# Reshaping a minibinder against a YbhB/YbcL family protein

The target is a Raf kinase inhibitor-like protein of the YbhB/YbcL family, from the Microgenomates group. Its binding site consists mostly of loops, mixing aromatic rings and prolines with charged side chains.

Target sequence: MEIVSPAFDERQYIPDKYTCEGEDINPPLFFIGVPKEAESLALIVDDPDSVTSQGGWTHWLIWNIKPSVEKIEENSLPNGAVQGKTDFGFNHWGGPCPPKGITHHYRFMLFALKDLIHLPEGADKMSLTEALNDLVLDQAELVGLYARKS

Starting minibinder, 70 residues: MSVEDEFERILRERYPNVSEEKIEDLKEWAALRKKNYAPLWEAQGITSSEAIARALLEMLERQFGGEFNV

All structures and outcomes here are computed predictions, and real binding may differ.

The binder's second helix runs past target Lys100, Arg148, Cys97 and Phe90, while its third meets target Trp57, Pro98, Pro99 and His104. Each mutant is built on and compared with the working design, the best so far.

## The charged edge and the aromatic surface

Glu28Asp/Glu67Asn is predicted to leave binding about the same and is not kept. Binder Glu28 forms salt bridges with target Lys100 and Arg148, whereas the shorter Asp only grazes Arg148. Loop position 67 loses a faint contact with target Val51. The bridges seem dispensable here, at least with the negative charge retained.

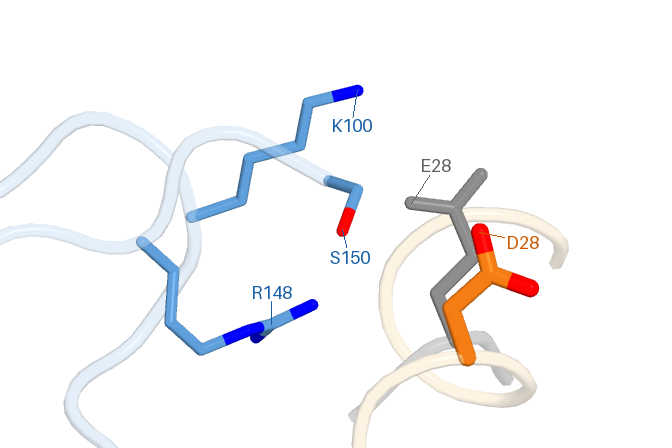
Glu28Asp beside target Lys100 and Arg148, with the old side chain gray, the new one orange and target residues blue. Only one of the repeated predictions is pictured each time, with dashes for its possible hydrogen bonds; the text follows the consensus of the predictions, so the two can differ.

Met59Leu/Phe64Trp is predicted to diminish binding. In the third helix, Leu59 keeps methionine's contact with target Trp57 but loses Phe88. Trp64 rests on target Pro98, Pro99 and His104 as phenylalanine does, and adds a backbone hydrogen bond to Thr52. An extra bond does not guarantee a better design.

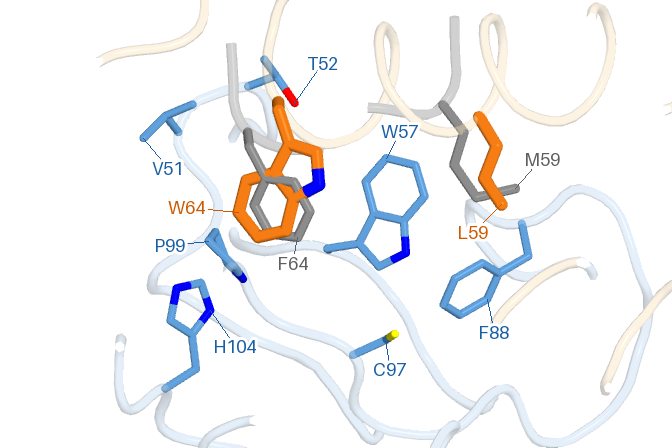
Met59Leu/Phe64Trp among target Thr52, Trp57, Phe88, Pro99 and His104.

For Glu28Asp/Leu32Tyr, the prediction is diminished binding, with no reliable placement of the binder. Its Leu32 normally nestles against target Cys20, Cys97 and Arg148. Since Asp28 is tolerated in the earlier pairing, the bulky tyrosine is the likelier cause.

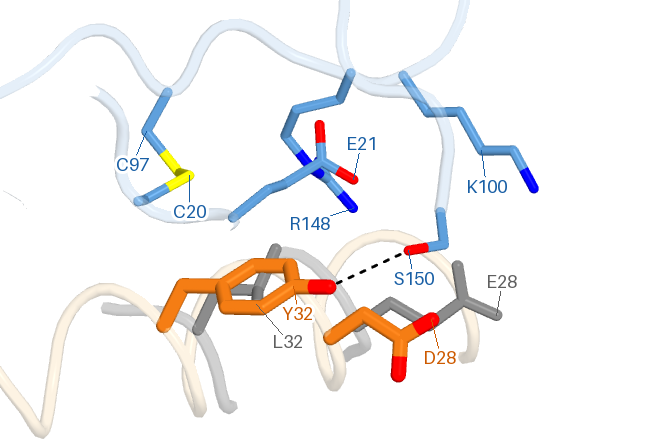
Glu28Asp/Leu32Tyr near target Cys20, Cys97, Lys100 and Arg148.

Met1Gln/Arg33Met is predicted to boost binding and becomes the working design. Binder position 1 has no lasting target contact in either form, and Met33 lies against target Phe88 and Cys97 just as arginine does. An uncharged chain may suit that nonpolar patch better, though the two changes are not tested separately.

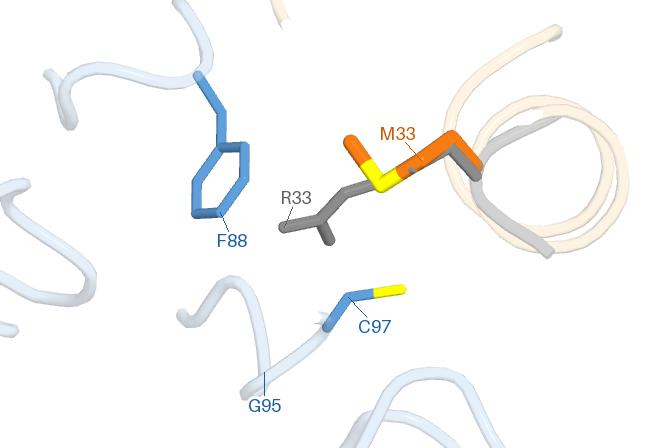
Arg33Met with target Phe88, Gly95 and Cys97.

Leu26Ile/Glu28Leu is expected to diminish binding. Neither residue at binder position 26 engages the target steadily. Leu28 trades both salt bridges for glancing contact with target Arg148 and Ser150, and binder Trp29 loses its packing against target Cys97. Unlike aspartate, leucine offers this basic edge no complementary charge.

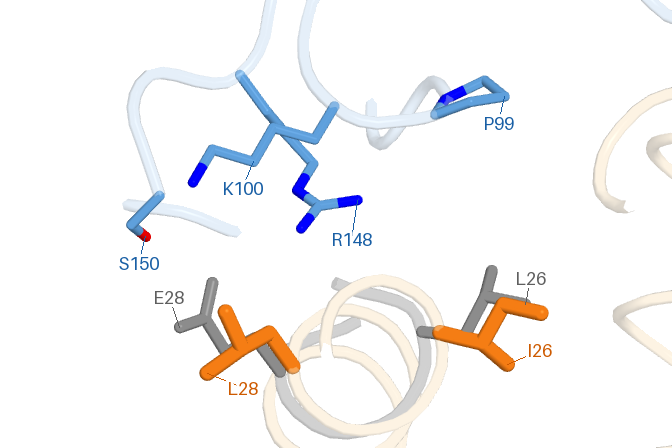
Leu26Ile/Glu28Leu near target Pro99, Lys100, Arg148 and Ser150.

## Around target Trp57 and the proline pair

Gln63Leu/Glu67Met is predicted to diminish binding sharply. In the working design, Gln63 lies against target Trp57 and Glu67 brushes target Asp49. The mutant makes both polar positions hydrophobic, but its placement is too uncertain to show what goes amiss.

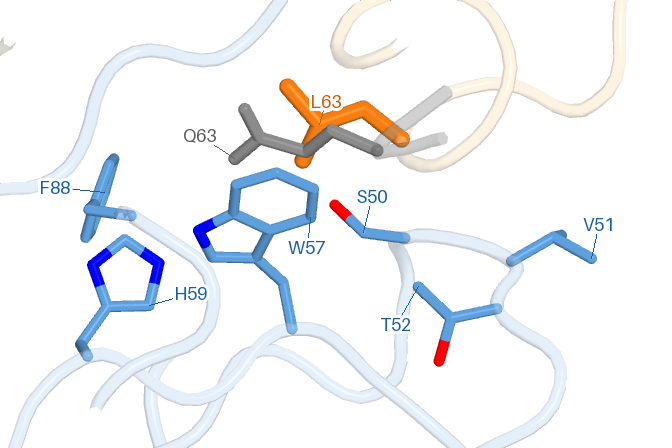
Gln63Leu with target Ser50, Thr52 and Trp57.

With Gln63Met/Phe64Tyr, predicted binding diminishes. Both binder residues preserve the earlier packing. Met63 adds hydrogen bonds from its backbone to target Ser50 and Thr52, and Tyr64 bonds to the backbone of target Cys97. These contacts do not explain the decline.

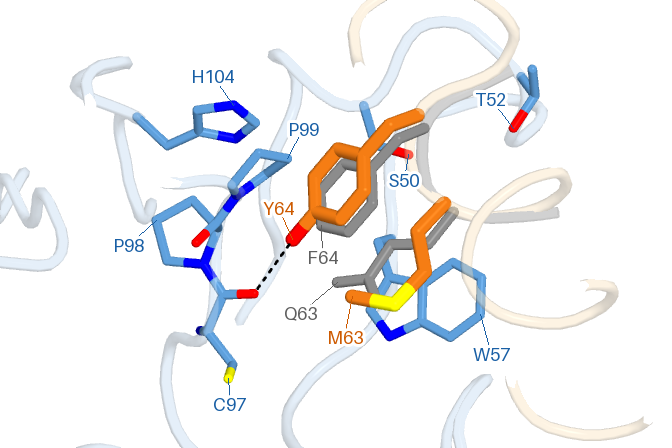
Gln63Met/Phe64Tyr among target Ser50, Thr52, Trp57, Cys97 and Pro99.

Asn36Phe/Gln63Arg is predicted to diminish binding greatly, leaving no dependable model of the complex. Binder Asn36 ordinarily touches target Asp24 and hydrogen bonds to the backbone of Cys20. A phenyl ring cannot supply that bond, while Arg63 brings extra length and charge to the position facing target Trp57. Either could matter.

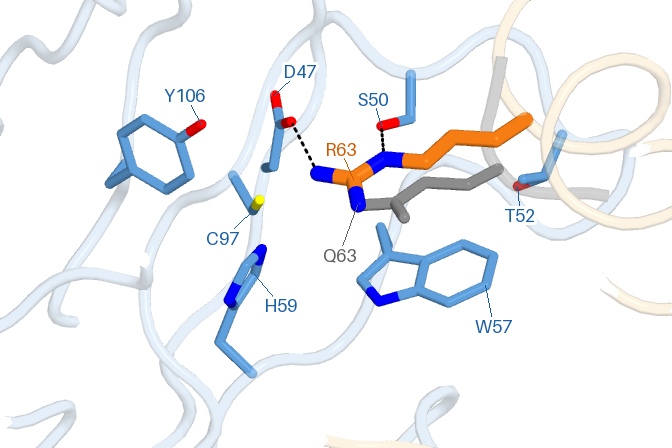
Gln63Arg near target Asp47, Trp57 and His59.

Gln63Asn/Phe64His strongly diminishes predicted binding. The binder's position becomes uncertain, so its new contacts are unknown. A shorter amide may reach target Trp57 less well, and a smaller, polar ring may cover the target's prolines poorly.

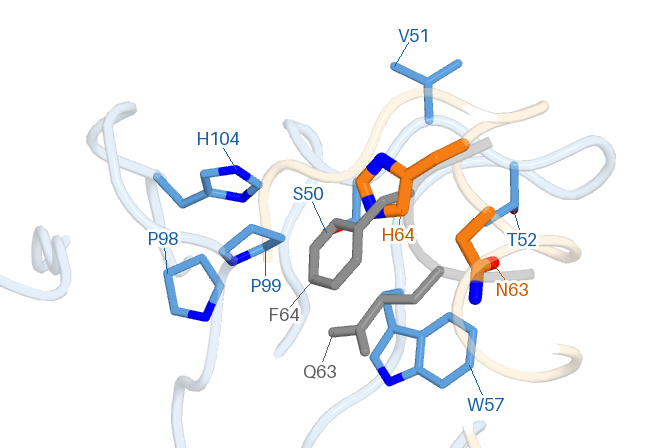
Gln63Asn/Phe64His laid onto the earlier design's pose, with target Trp57, Pro98, Pro99 and His104.

For Arg62Val/Phe64His, binding is expected to diminish steeply, again without a trustworthy bound arrangement. Binder Arg62 normally leans on target Trp57 and hydrogen bonds to the backbone of Asp87. Valine lacks both the reach and the donor groups, although His64, shared with the previous mutant, is also suspect.

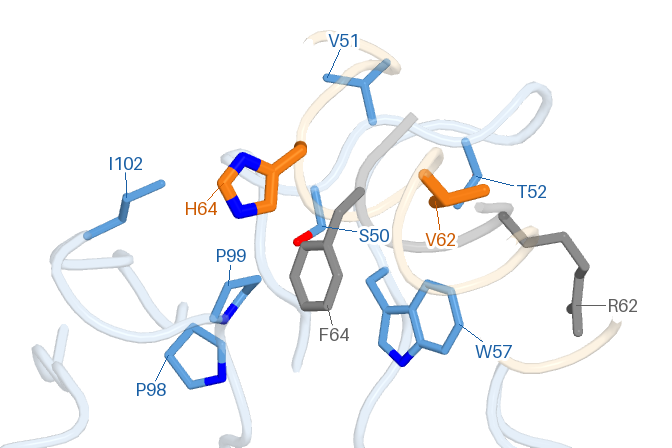
Arg62Val/Phe64His beside target Thr52, Trp57, Pro98 and Pro99.

## The target's cysteines and neighboring loops

Leu32Tyr/Arg62Ser is predicted to diminish binding substantially. Tyr32 retains leucine's contacts with target Cys20, Glu21 and Cys97 but loses Arg148. Ser62 still touches target Trp57 but makes no bond to Asp87. Binder Lys35 and Asn36 also lose their hydrogen bonds to the target's Cys20 backbone, so the disruption extends beyond the changed residues.

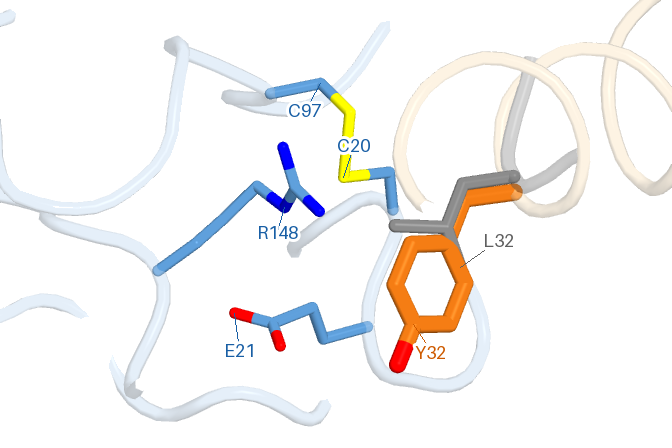
Leu32Tyr with target Cys20, Glu21, Cys97 and Arg148.

Glu28Leu/Phe64Leu greatly diminishes computed binding. Position 28 again forfeits its salt bridges, and Leu64 holds only target Pro99, giving up Pro98 and His104. Binder Leu32 also loses target Cys97. New contacts from binder Trp29, Asn36 and Gln63 do not compensate, which suggests that a broad ring at position 64 is valuable.

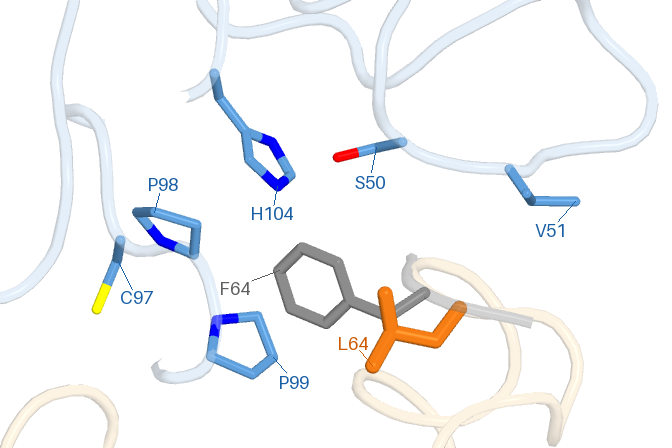
Phe64Leu beside target Pro98, Pro99 and His104.

Leu32Phe/Phe64Gln is predicted to diminish binding severely, and the binder cannot be placed with confidence. Phe32 may crowd the target cysteines where leucine fits, while Gln64 offers a flexible polar chain to prolines that generally pack well against aromatic faces.

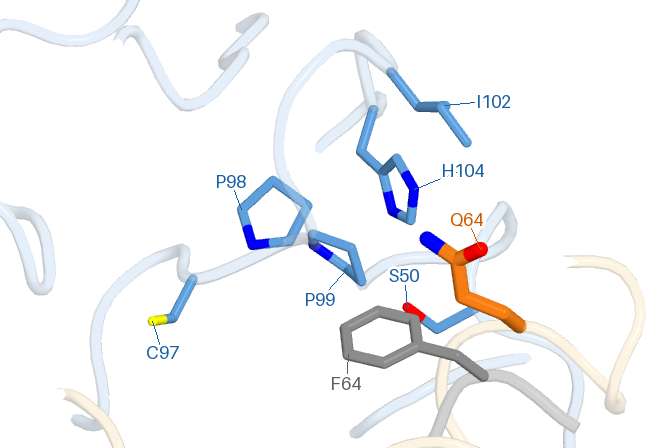
Phe64Gln near target Pro98, Pro99, Ile102 and His104.

With Leu26His/Leu32Phe, binding is predicted to diminish. Binder position 26 still has no stable target contact. Phe32 keeps target Cys20 and Glu21 but loses Cys97 and Arg148. Binder Lys35 gives up its bond to target Cys20, and Asn36 its packing on target Asp24, consistent with a large ring displacing this stretch of helix.

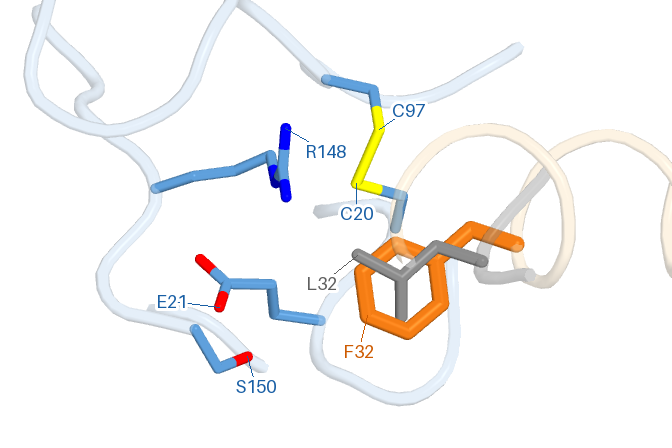
Leu32Phe among target Cys20, Glu21, Cys97 and Arg148.

Met33Val/Tyr37Gln is predicted to boost binding greatly and is carried forward as the working design. Where Met33 rests on target Phe88 and Cys97, valine only skims Cys97. Tyr37's packing on target Phe88 and Phe90 and its hydrogen bond to Asp24 give way to a bond from Gln37 to the Phe88 backbone. Binder Asn36 meanwhile switches its hydrogen bond from target Cys20 to Asp24. Smaller side chains may let the helix settle into better polar contacts, but neither change can be credited alone.

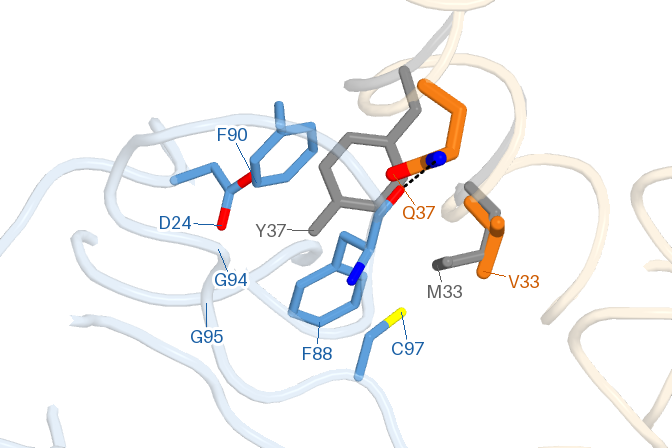
Met33Val/Tyr37Gln with target Asp24, Phe88, Phe90 and Cys97.

## Along the binder's second helix

Asp25Lys/Leu32Tyr is expected to diminish binding sharply, with no well-defined complex. Binder Asp25 lies against target Lys100, so lysine here could be repelled. Tyr32 once more puts a large ring in the position facing the target's cysteines.

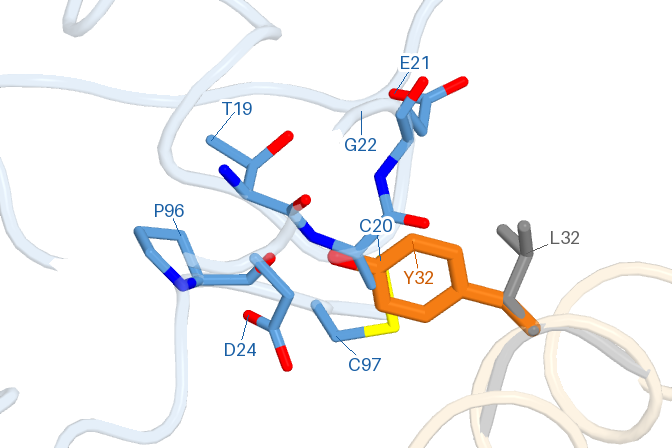
Leu32Tyr laid onto the earlier design's pose, near target Cys20, Glu21 and Cys97.

Leu32His/Met59Leu leaves predicted binding essentially unchanged and is not adopted. His32 keeps both target cysteines, exchanges Arg148 for Glu21, and hydrogen bonds to the backbones of Cys20 and Ser150. Leu59 loses target Phe88, and the salt bridges from binder Glu28 to target Arg148 and binder Arg62 to target Asp87 disappear. Gains and losses may cancel.

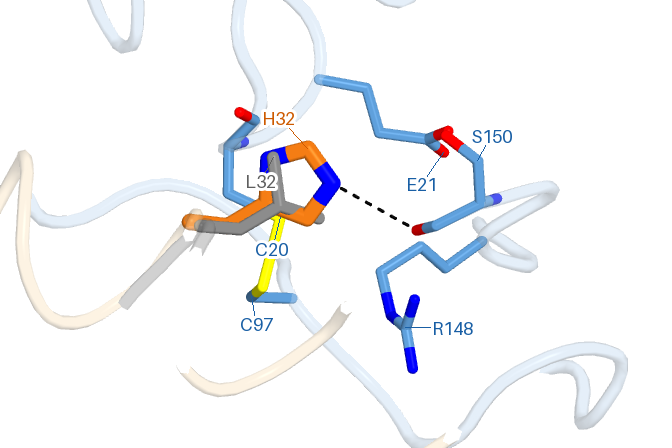
Leu32His with target Cys20, Glu21, Cys97, Arg148 and Ser150.

Asp25Tyr/Glu28Lys is predicted to diminish binding heavily. No reliable arrangement emerges, but charge offers a plausible reason: the binder loses two acidic residues facing target Lys100 and Arg148 and gains a positive one.

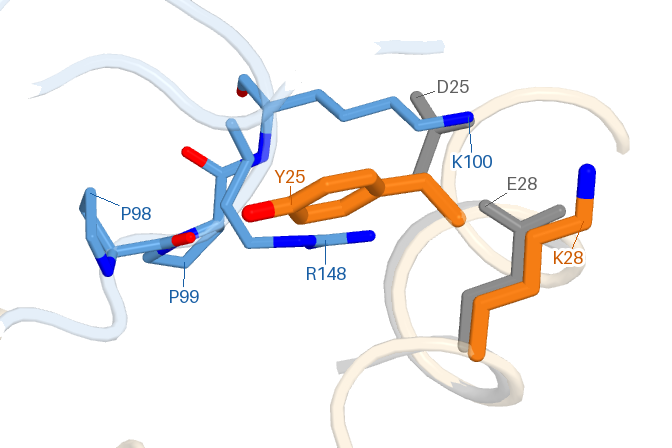
Asp25Tyr/Glu28Lys laid onto the earlier design's pose, beside target Lys100 and Arg148.

Val18Ala/Glu24Ala is predicted to make little difference to binding, so the working design stands. Neither binder position, one in a loop and one in the second helix, steadily touches the target before or after. Binder Arg62 loses its salt bridge to target Asp87 at no evident cost.

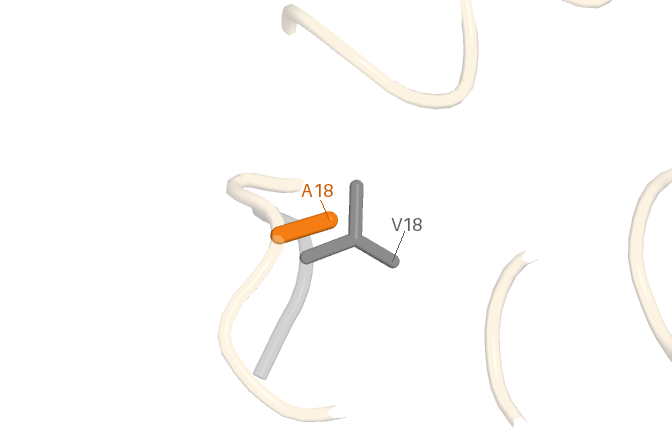
Val18Ala, with no target residue close enough to be drawn.

## The interface as a whole

The best design carries Met1Gln/Arg33Val/Tyr37Gln, which together are predicted to boost binding greatly over the start.

Final sequence: QSVEDEFERILRERYPNVSEEKIEDLKEWAALVKKNQAPLWEAQGITSSEAIARALLEMLERQFGGEFNV

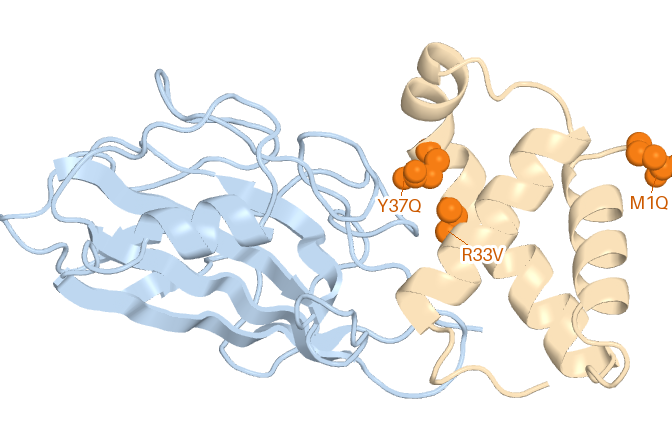
The final complex, with the target pale blue, the binder pale orange and side chains that differ from the start as orange spheres.

On the binder's second helix, the predictions favor acidic residues at 25 and 28 facing target Lys100 and Arg148, and retain Trp29 against target Cys97 and Pro99. Leucine suits position 32 beside the target's cysteines, with histidine tolerated in one pairing. A compact Val33 together with Gln37 is favored, in an arrangement where binder Lys35, Asn36 and Gln37 hydrogen bond to target Cys20, Asp24 and Phe88, respectively.

On the third helix, they favor the long side chains of Met59, Arg62 and Gln63 around target Trp57, with Arg62 also reaching target Asp87, and Phe64 spanning target Pro98, Pro99 and His104.

They disfavor phenylalanine or tyrosine at binder position 32, loss of negative charge at 25 or 28, short side chains at 62, and every replacement tried at 63 and 64. Because the changes come in pairs, each of these preferences is an inference, firmest where it recurs with different partners.